Researcher: The target is a secretion system C-terminal sorting domain-containing protein from unclassified Bacteroidota, possibly just one domain of it. Its sequence is: MFPETSSQPCLYQNYPNPFYYSTKISYSFNEPGFVTLNIYDLQGRKIKSLVNEFQKAGTFSVIVGGSELTTGIYFYKMEVGNEYMDVKKLILLR

The starting design is a 65-residue minibinder: MKRDEFKSKEEVIRELEILAEKIEKKNPRIGRFARENIRKARNGSFETLLFLFDAFQDILEDLER

Modelled complex:
């Protein structure tokens, strides 16, 4: 266990990816902040809001079911405190 | 070819088409969907094409398991 995980928020690549049934998106951050986590299509349209709330520091995860989306290639974007942003691919092959 | 080696959108598109053909041999429906994504992204940004490249590699690896 590395004690140095406190430097920045981290959005992890979902697992499994690609997925057919369900997948888990995980993220972490070291200071309390307002977190948004949304799924978008490749045209940038918001498809689903997964997280939109204030959260204390820690490691979190969200389950996404394959029935919530159509087969496709998406991305998900996390923002924390208007200062952190990251984007990962999300591939559903249902 | 690696993501960092691409110099143009045309190079990425060429590799996407190769990947889509391989995907289609494994699963025709997913391959057809992959080709449709190439057509839609052809006139888009270099970054969108690189995103598809990464995604197509993941799809093909999954289908080959």

Where does it sit?

Modeller: On target strands that include Gly72 to Phe75, Lys89 and Ile91, and loops that include Pro18, Tyr20, Leu42, Thr71, Leu93 and Arg94. The binder faces them with its second and third helices. Every structure and every verdict on binding here comes from computation, not measurement. Each candidate is compared with the template, the best design so far.

Researcher: Does binding get worse or better with binder leucine 52 to glutamate?

Modeller: Far worse, the predictions say. Leu52, on helix 3, only grazes target Leu42 and Ile73, yet with glutamate no reliable pose emerges. A charge beside those hydrophobic residues is probably costly.

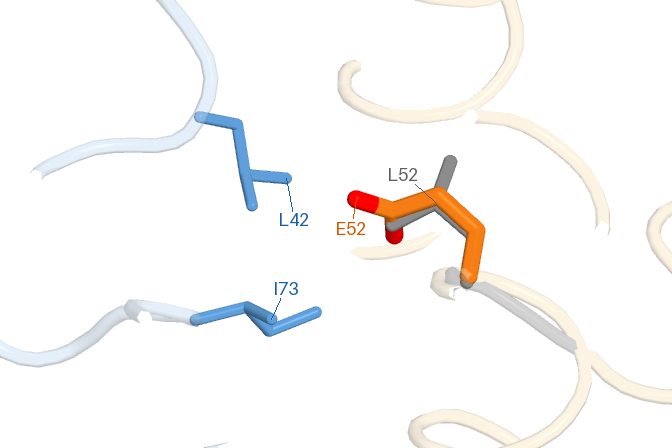
Leucine 52 (gray) to glutamate (orange), overlaid on the template's pose, with target Leu42 and Ile73 in blue. Here and below, any dashes link polar atoms that lie close in one sampled model; a bond that most other predictions lack is treated as absent in the text.

Researcher: Is phenylalanine 33 to asparagine expected to increase affinity?

Modeller: No; a large decrease is expected. Phe33, on helix 2, lies against target Thr71, Gly72 and Ile73. The candidate cannot be placed with confidence, perhaps because a small polar amide covers that surface poorly.

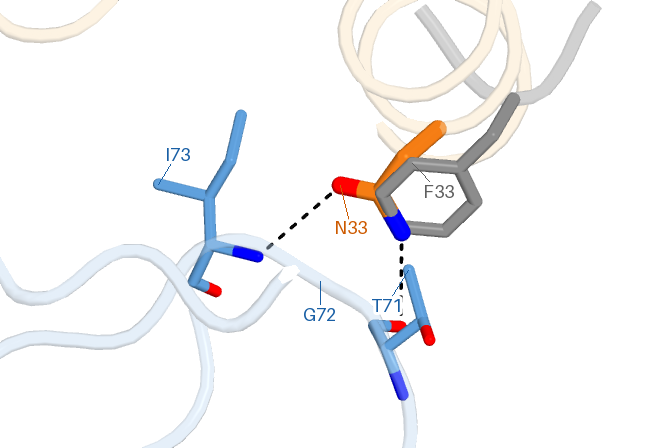
Phenylalanine 33 to asparagine, with target Thr71, Gly72 and Ile73.

Researcher: How does phenylalanine 33 to tyrosine alter the interaction?

Modeller: The predicted interaction is greatly diminished. Tyrosine adds only a hydroxyl, but the binder no longer settles into a dependable position. The spot by target Gly72 may lack room or a hydrogen-bond partner for that group.

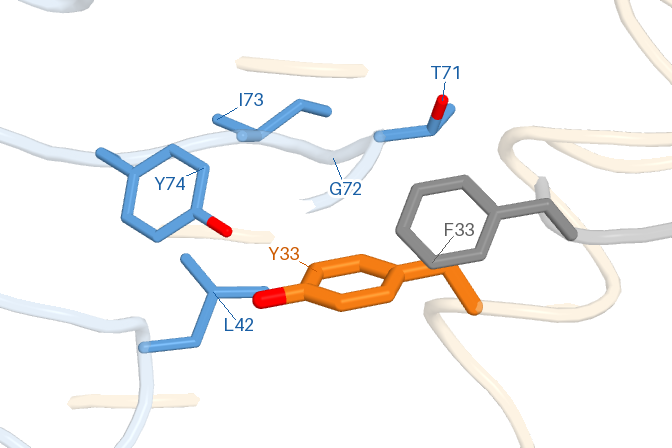
Phenylalanine 33 to tyrosine, with target Leu42 and Thr71 through Tyr74.

Researcher: Is the phenylalanine 56 to methionine candidate a stronger binder?

Modeller: No, it is predicted to bind about as well, so the template stays. Phe56, on helix 3, rests on target Ile73, while methionine makes no lasting contact. Losing that contact seems to cost little in this design.

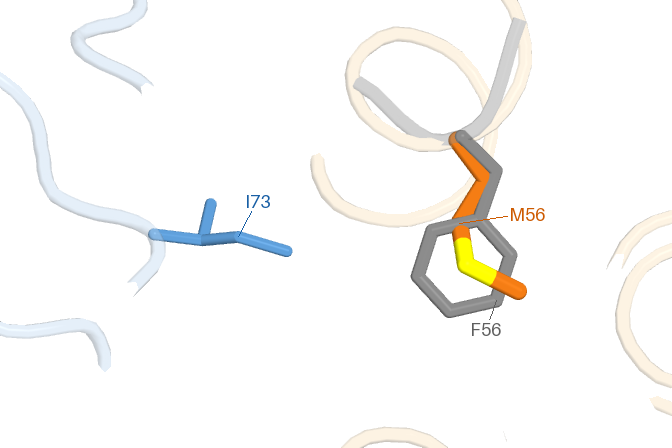
Phenylalanine 56 to methionine, with target Ile73.

Researcher: What happens to binding with phenylalanine 33 to aspartate?

Modeller: It is predicted to fall sharply. The ring's packing on target Thr71, Gly72 and Ile73 gives way to an uncertain pose. Burying a carboxylate there would presumably strip away its water without compensation.

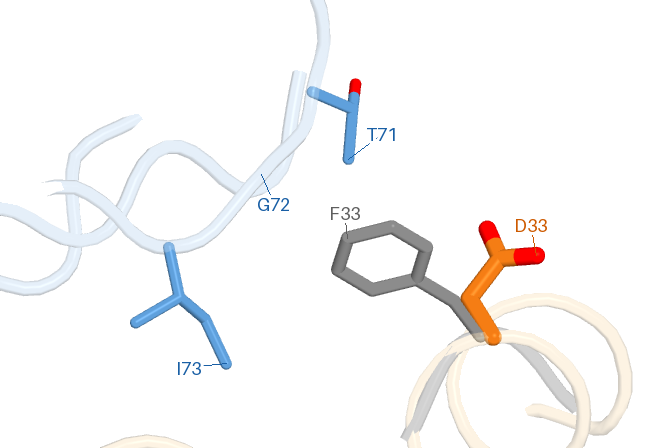
Phenylalanine 33 to aspartate, overlaid on the template's pose, with target Thr71, Gly72 and Ile73.

Researcher: Is binding worse or better with asparagine 37 to glutamine?

Modeller: Better, by prediction, and this candidate becomes the template. Asn37, on helix 2, brushes target Leu42 and Ile73; glutamine brushes only Ile73. It carries the same amide on a longer chain, but the contacts don't explain the gain.

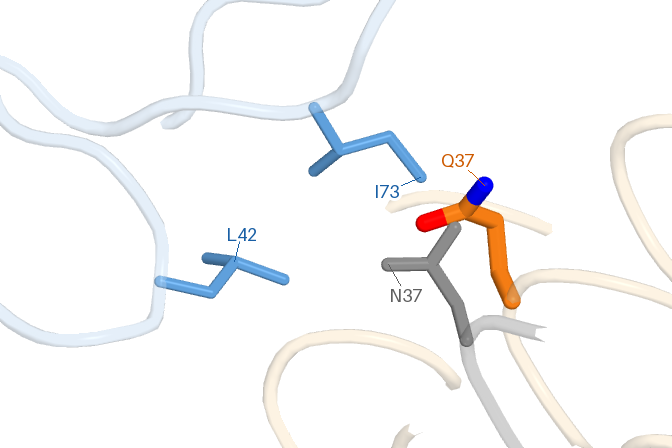
Asparagine 37 to glutamine, with target Leu42 and Ile73.

Researcher: Should aspartate 62 to phenylalanine increase affinity?

Modeller: Yes, an increase is expected, and the edit joins Gln37 in the template. Asp62, near the end of helix 3, touches target Pro18; in the starting design it also hydrogen-bonds to Tyr20. Phenylalanine packs against target Pro18, Tyr20 and Leu93 together. That largely nonpolar patch plausibly suits a ring better than a charge.

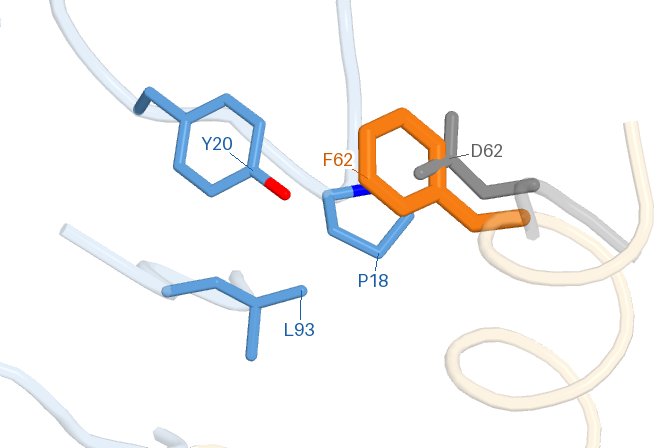
Aspartate 62 to phenylalanine, with target Pro18, Tyr20 and Leu93.

Researcher: How does alanine 41 to valine affect the interaction?

Modeller: It leaves the modelled interaction essentially unaltered and isn't kept. Ala41, on helix 2, has no stable contact. Valine just reaches target Leu42 and Gln43, and binder Phe33 picks up target Leu93, but these additions appear too minor to matter.

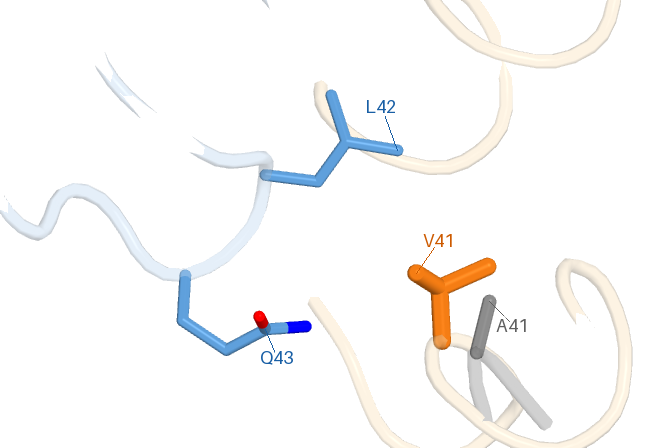
Alanine 41 to valine, with target Leu42 and Gln43.

Researcher: On the current template, does phenylalanine 56 to methionine make a stronger binder?

Modeller: No, a weaker one is predicted. Methionine again gives up the ring's contact with target Ile73. The contacts don't show why that matters more alongside binder Gln37 and Phe62, but an edit that is neutral in one design need not be in another.

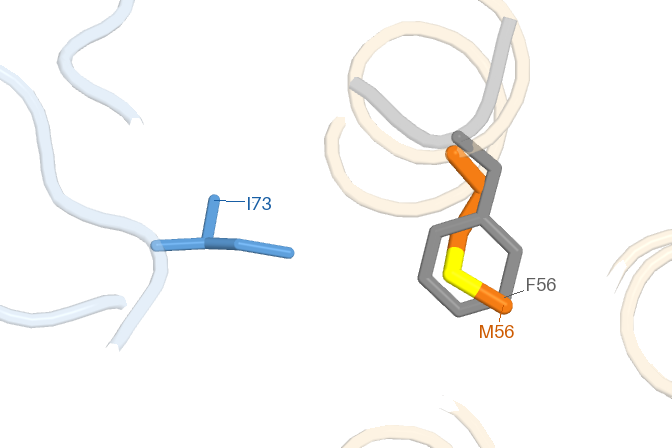
Phenylalanine 56 to methionine, with target Ile73.

Researcher: What does isoleucine 59 to asparagine do to binding?

Modeller: Predicted binding drops steeply. Ile59, on helix 3, nestles against target Ile91 and Leu93, and with asparagine there is no convincing pose. The two side chains are not far apart in size, which suggests that hydrophobic character matters here.

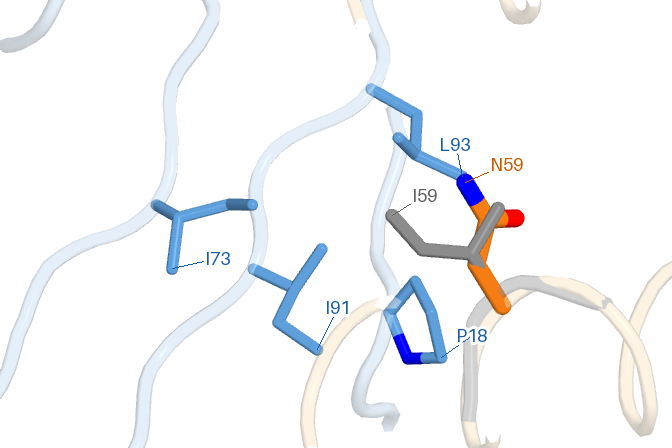
Isoleucine 59 to asparagine, overlaid on the template's pose, with target Pro18, Ile73, Ile91 and Leu93.

Researcher: Does glutamine 37 to arginine make binding worse or better?

Modeller: Worse, as computed. Glutamine's light touch on target Ile73 disappears, and arginine finds no steady partner. A long, charged side chain may be poorly suited to this nonpolar neighbourhood.

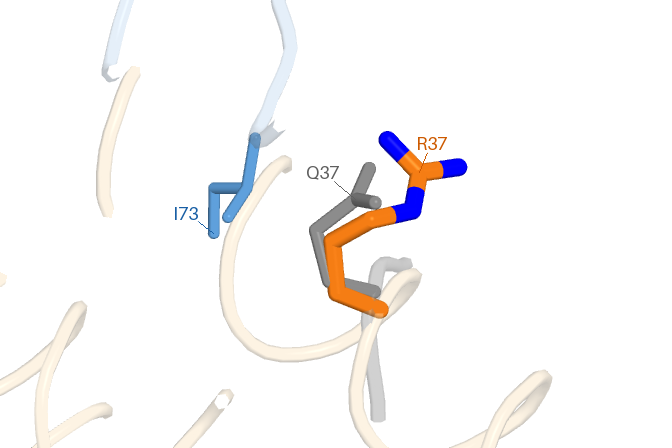
Glutamine 37 to arginine, with target Ile73.

Researcher: Is phenylalanine 33 to leucine expected to raise affinity?

Modeller: No; little change is expected, so the template stands. Leucine keeps target Thr71 and Gly72 but loses Ile73, as does binder Phe51. Position 33 apparently can do without a ring if it stays hydrophobic.

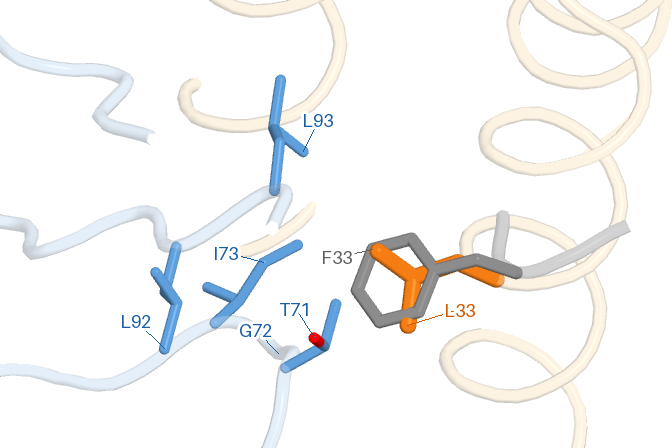
Phenylalanine 33 to leucine, with target Thr71 through Ile73, Leu92 and Leu93.

Researcher: How does isoleucine 59 to glycine change the interaction?

Modeller: The computed interaction is severely diminished. No side chain remains to meet target Ile91 and Leu93, and the binder's placement becomes uncertain. As with asparagine, lost hydrophobic packing is the likely cause; glycine may also loosen the helix.

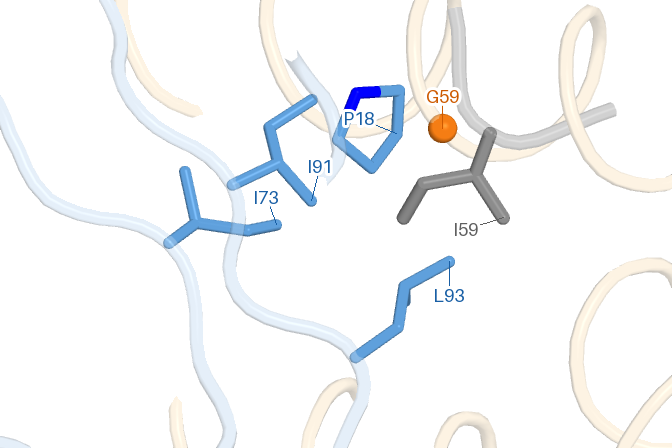
Isoleucine 59 to glycine, with target Pro18, Ile73, Ile91 and Leu93.

Researcher: Does phenylalanine 33 to tryptophan give a stronger binder?

Modeller: No, it is predicted to be much weaker. Tryptophan still meets target Thr71, Gly72 and Ile73, so the contacts alone don't account for this. Taken with tyrosine, it suggests that anything bulkier than phenylalanine fits badly.

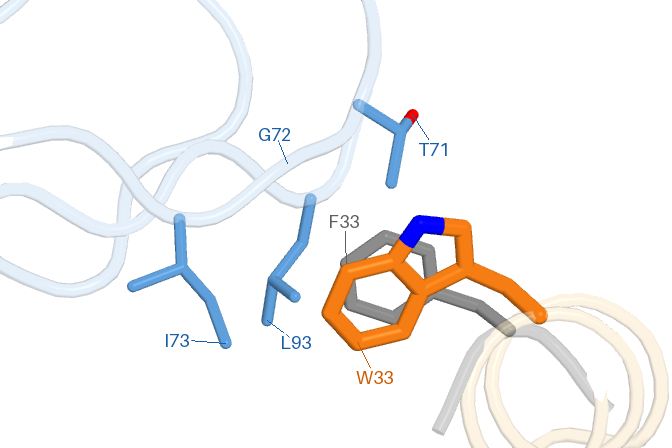
Phenylalanine 33 to tryptophan, with target Thr71, Gly72, Ile73 and Leu93.

Researcher: What happens to binding with phenylalanine 33 to methionine?

Modeller: It is expected to go up, and Met33 enters the template. Methionine keeps target Thr71 and Gly72 and lets go of Ile73, which binder Gln37 and Ile59 now pack against. A slim, flexible, nonpolar side chain may let those residues settle closer.

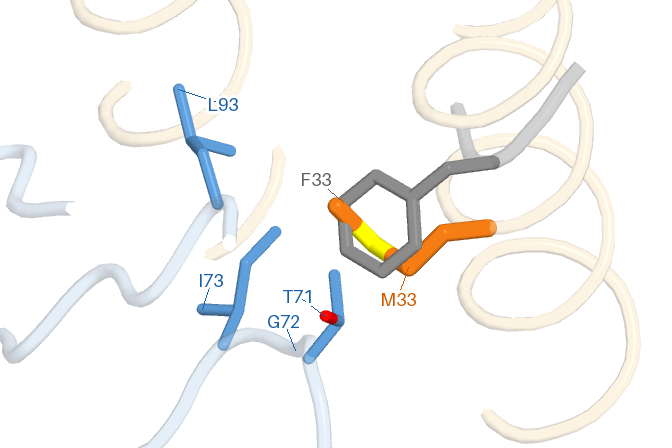
Phenylalanine 33 to methionine, with target Thr71, Gly72, Ile73 and Leu93.

Researcher: Does binding get worse or better with asparagine 27 to aspartate?

Modeller: Neither, by prediction, so the edit is left out. Neither side chain at this binder loop position holds a contact with the target, which may be why the charge is tolerated. Binder Lys40 gains contact with target Gln43, without evident benefit.

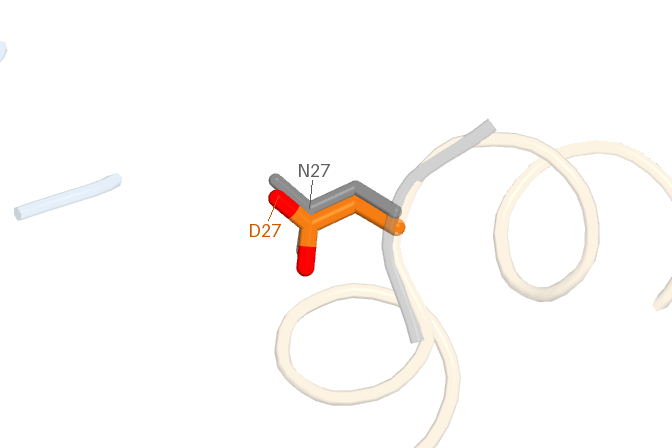
Asparagine 27 to aspartate, with no target residue near enough to draw.

Researcher: Would threonine 48 to leucine increase affinity?

Modeller: No; no real change is expected, and the template keeps threonine. Thr48, on helix 3, skims target Leu42, whereas leucine packs against it. Extra hydrophobic contact around Leu42 seems to offer little, as with valine at binder position 41.

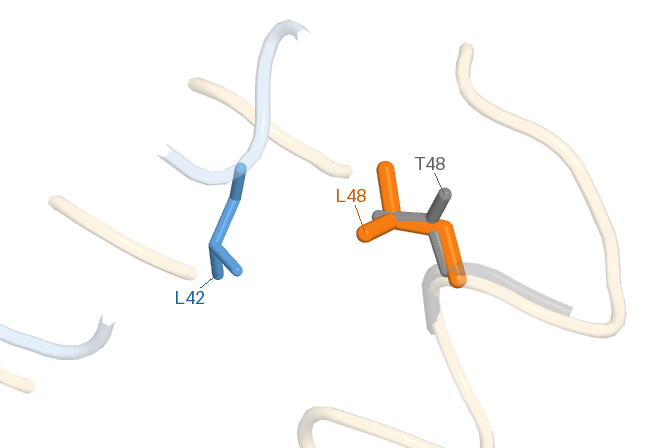
Threonine 48 to leucine, with target Leu42.

Researcher: How does phenylalanine 51 to serine alter the interaction?

Modeller: The predicted interaction is much diminished. Phe51, on helix 3, spans target Leu42, Tyr74, Phe75 and Lys89; serine reaches only Phe75. Binder Asp58 also loses its salt bridge to target Lys89, and binder Gln37 and Ile59 come off target Ile73. The ring probably helps seat the wider interface.

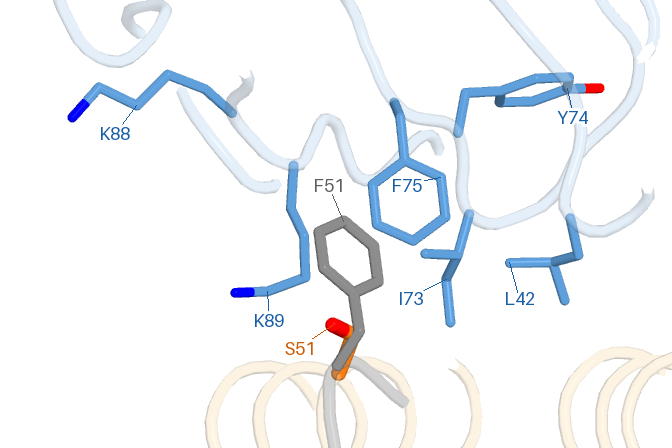
Phenylalanine 51 to serine, with target Leu42, Ile73 through Phe75, Lys88 and Lys89.

Researcher: Is the phenylalanine 62 to leucine candidate a stronger binder?

Modeller: No, it is modelled as binding about as well, so Phe62 stays. Leucine retains target Pro18 but loses Tyr20 and Leu93, while binder Leu52 gains packing on target Ile73. That may compensate, or being nonpolar may matter more here than being aromatic.

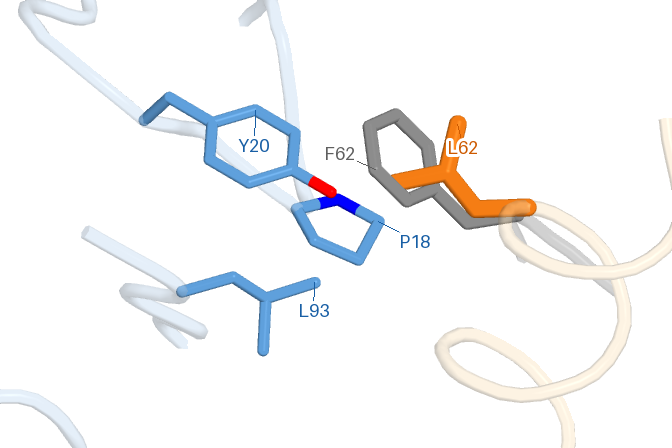
Phenylalanine 62 to leucine, with target Pro18, Tyr20 and Leu93.

Researcher: Which design comes out best overall?

Modeller: The one combining asparagine 37 to glutamine, aspartate 62 to phenylalanine and phenylalanine 33 to methionine. It is predicted to bind far better than the starting design, with a confidently modelled interface. Its sequence is: MKRDEFKSKEEVIRELEILAEKIEKKNPRIGRMAREQIRKARNGSFETLLFLFDAFQDILEFLER

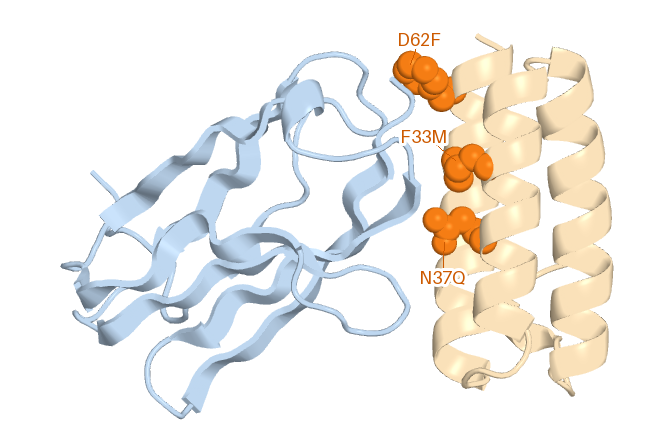
The final complex, with the target pale blue, the binder pale orange and the side chains that differ from the start as orange spheres.

Researcher: So what does this target want from a binder?

Modeller: The predictions favor a mostly hydrophobic face built around binder positions 33, 51 and 59. Position 51 does well with a large ring reaching across to target Tyr74 and Phe75, and position 59 with an aliphatic side chain against target Ile73, Ile91 and Leu93. Position 33, over target Thr71 and Gly72, favors something nonpolar and no bulkier than phenylalanine, with methionine the best of those tried.

Around that core, they favor phenylalanine or leucine at binder position 62, by target Pro18, and binder Gln37 and Phe56 beside target Ile73. The best design also keeps a salt bridge from binder Asp58 to target Lys89, and has hydrogen bonds from binder Arg29 to the target backbone at Leu93 and Arg94, though no edit tests either residue directly.

On the binder, the predictions argue against polar or oversized side chains at 33, small or polar replacements at 51 and 59, glutamate at 52, arginine at 37 and, in the improved design, methionine at 56. Added bulk near target Leu42 brings no predicted gain, so the fit of the central side chains appears to matter more than extra contact at the edge.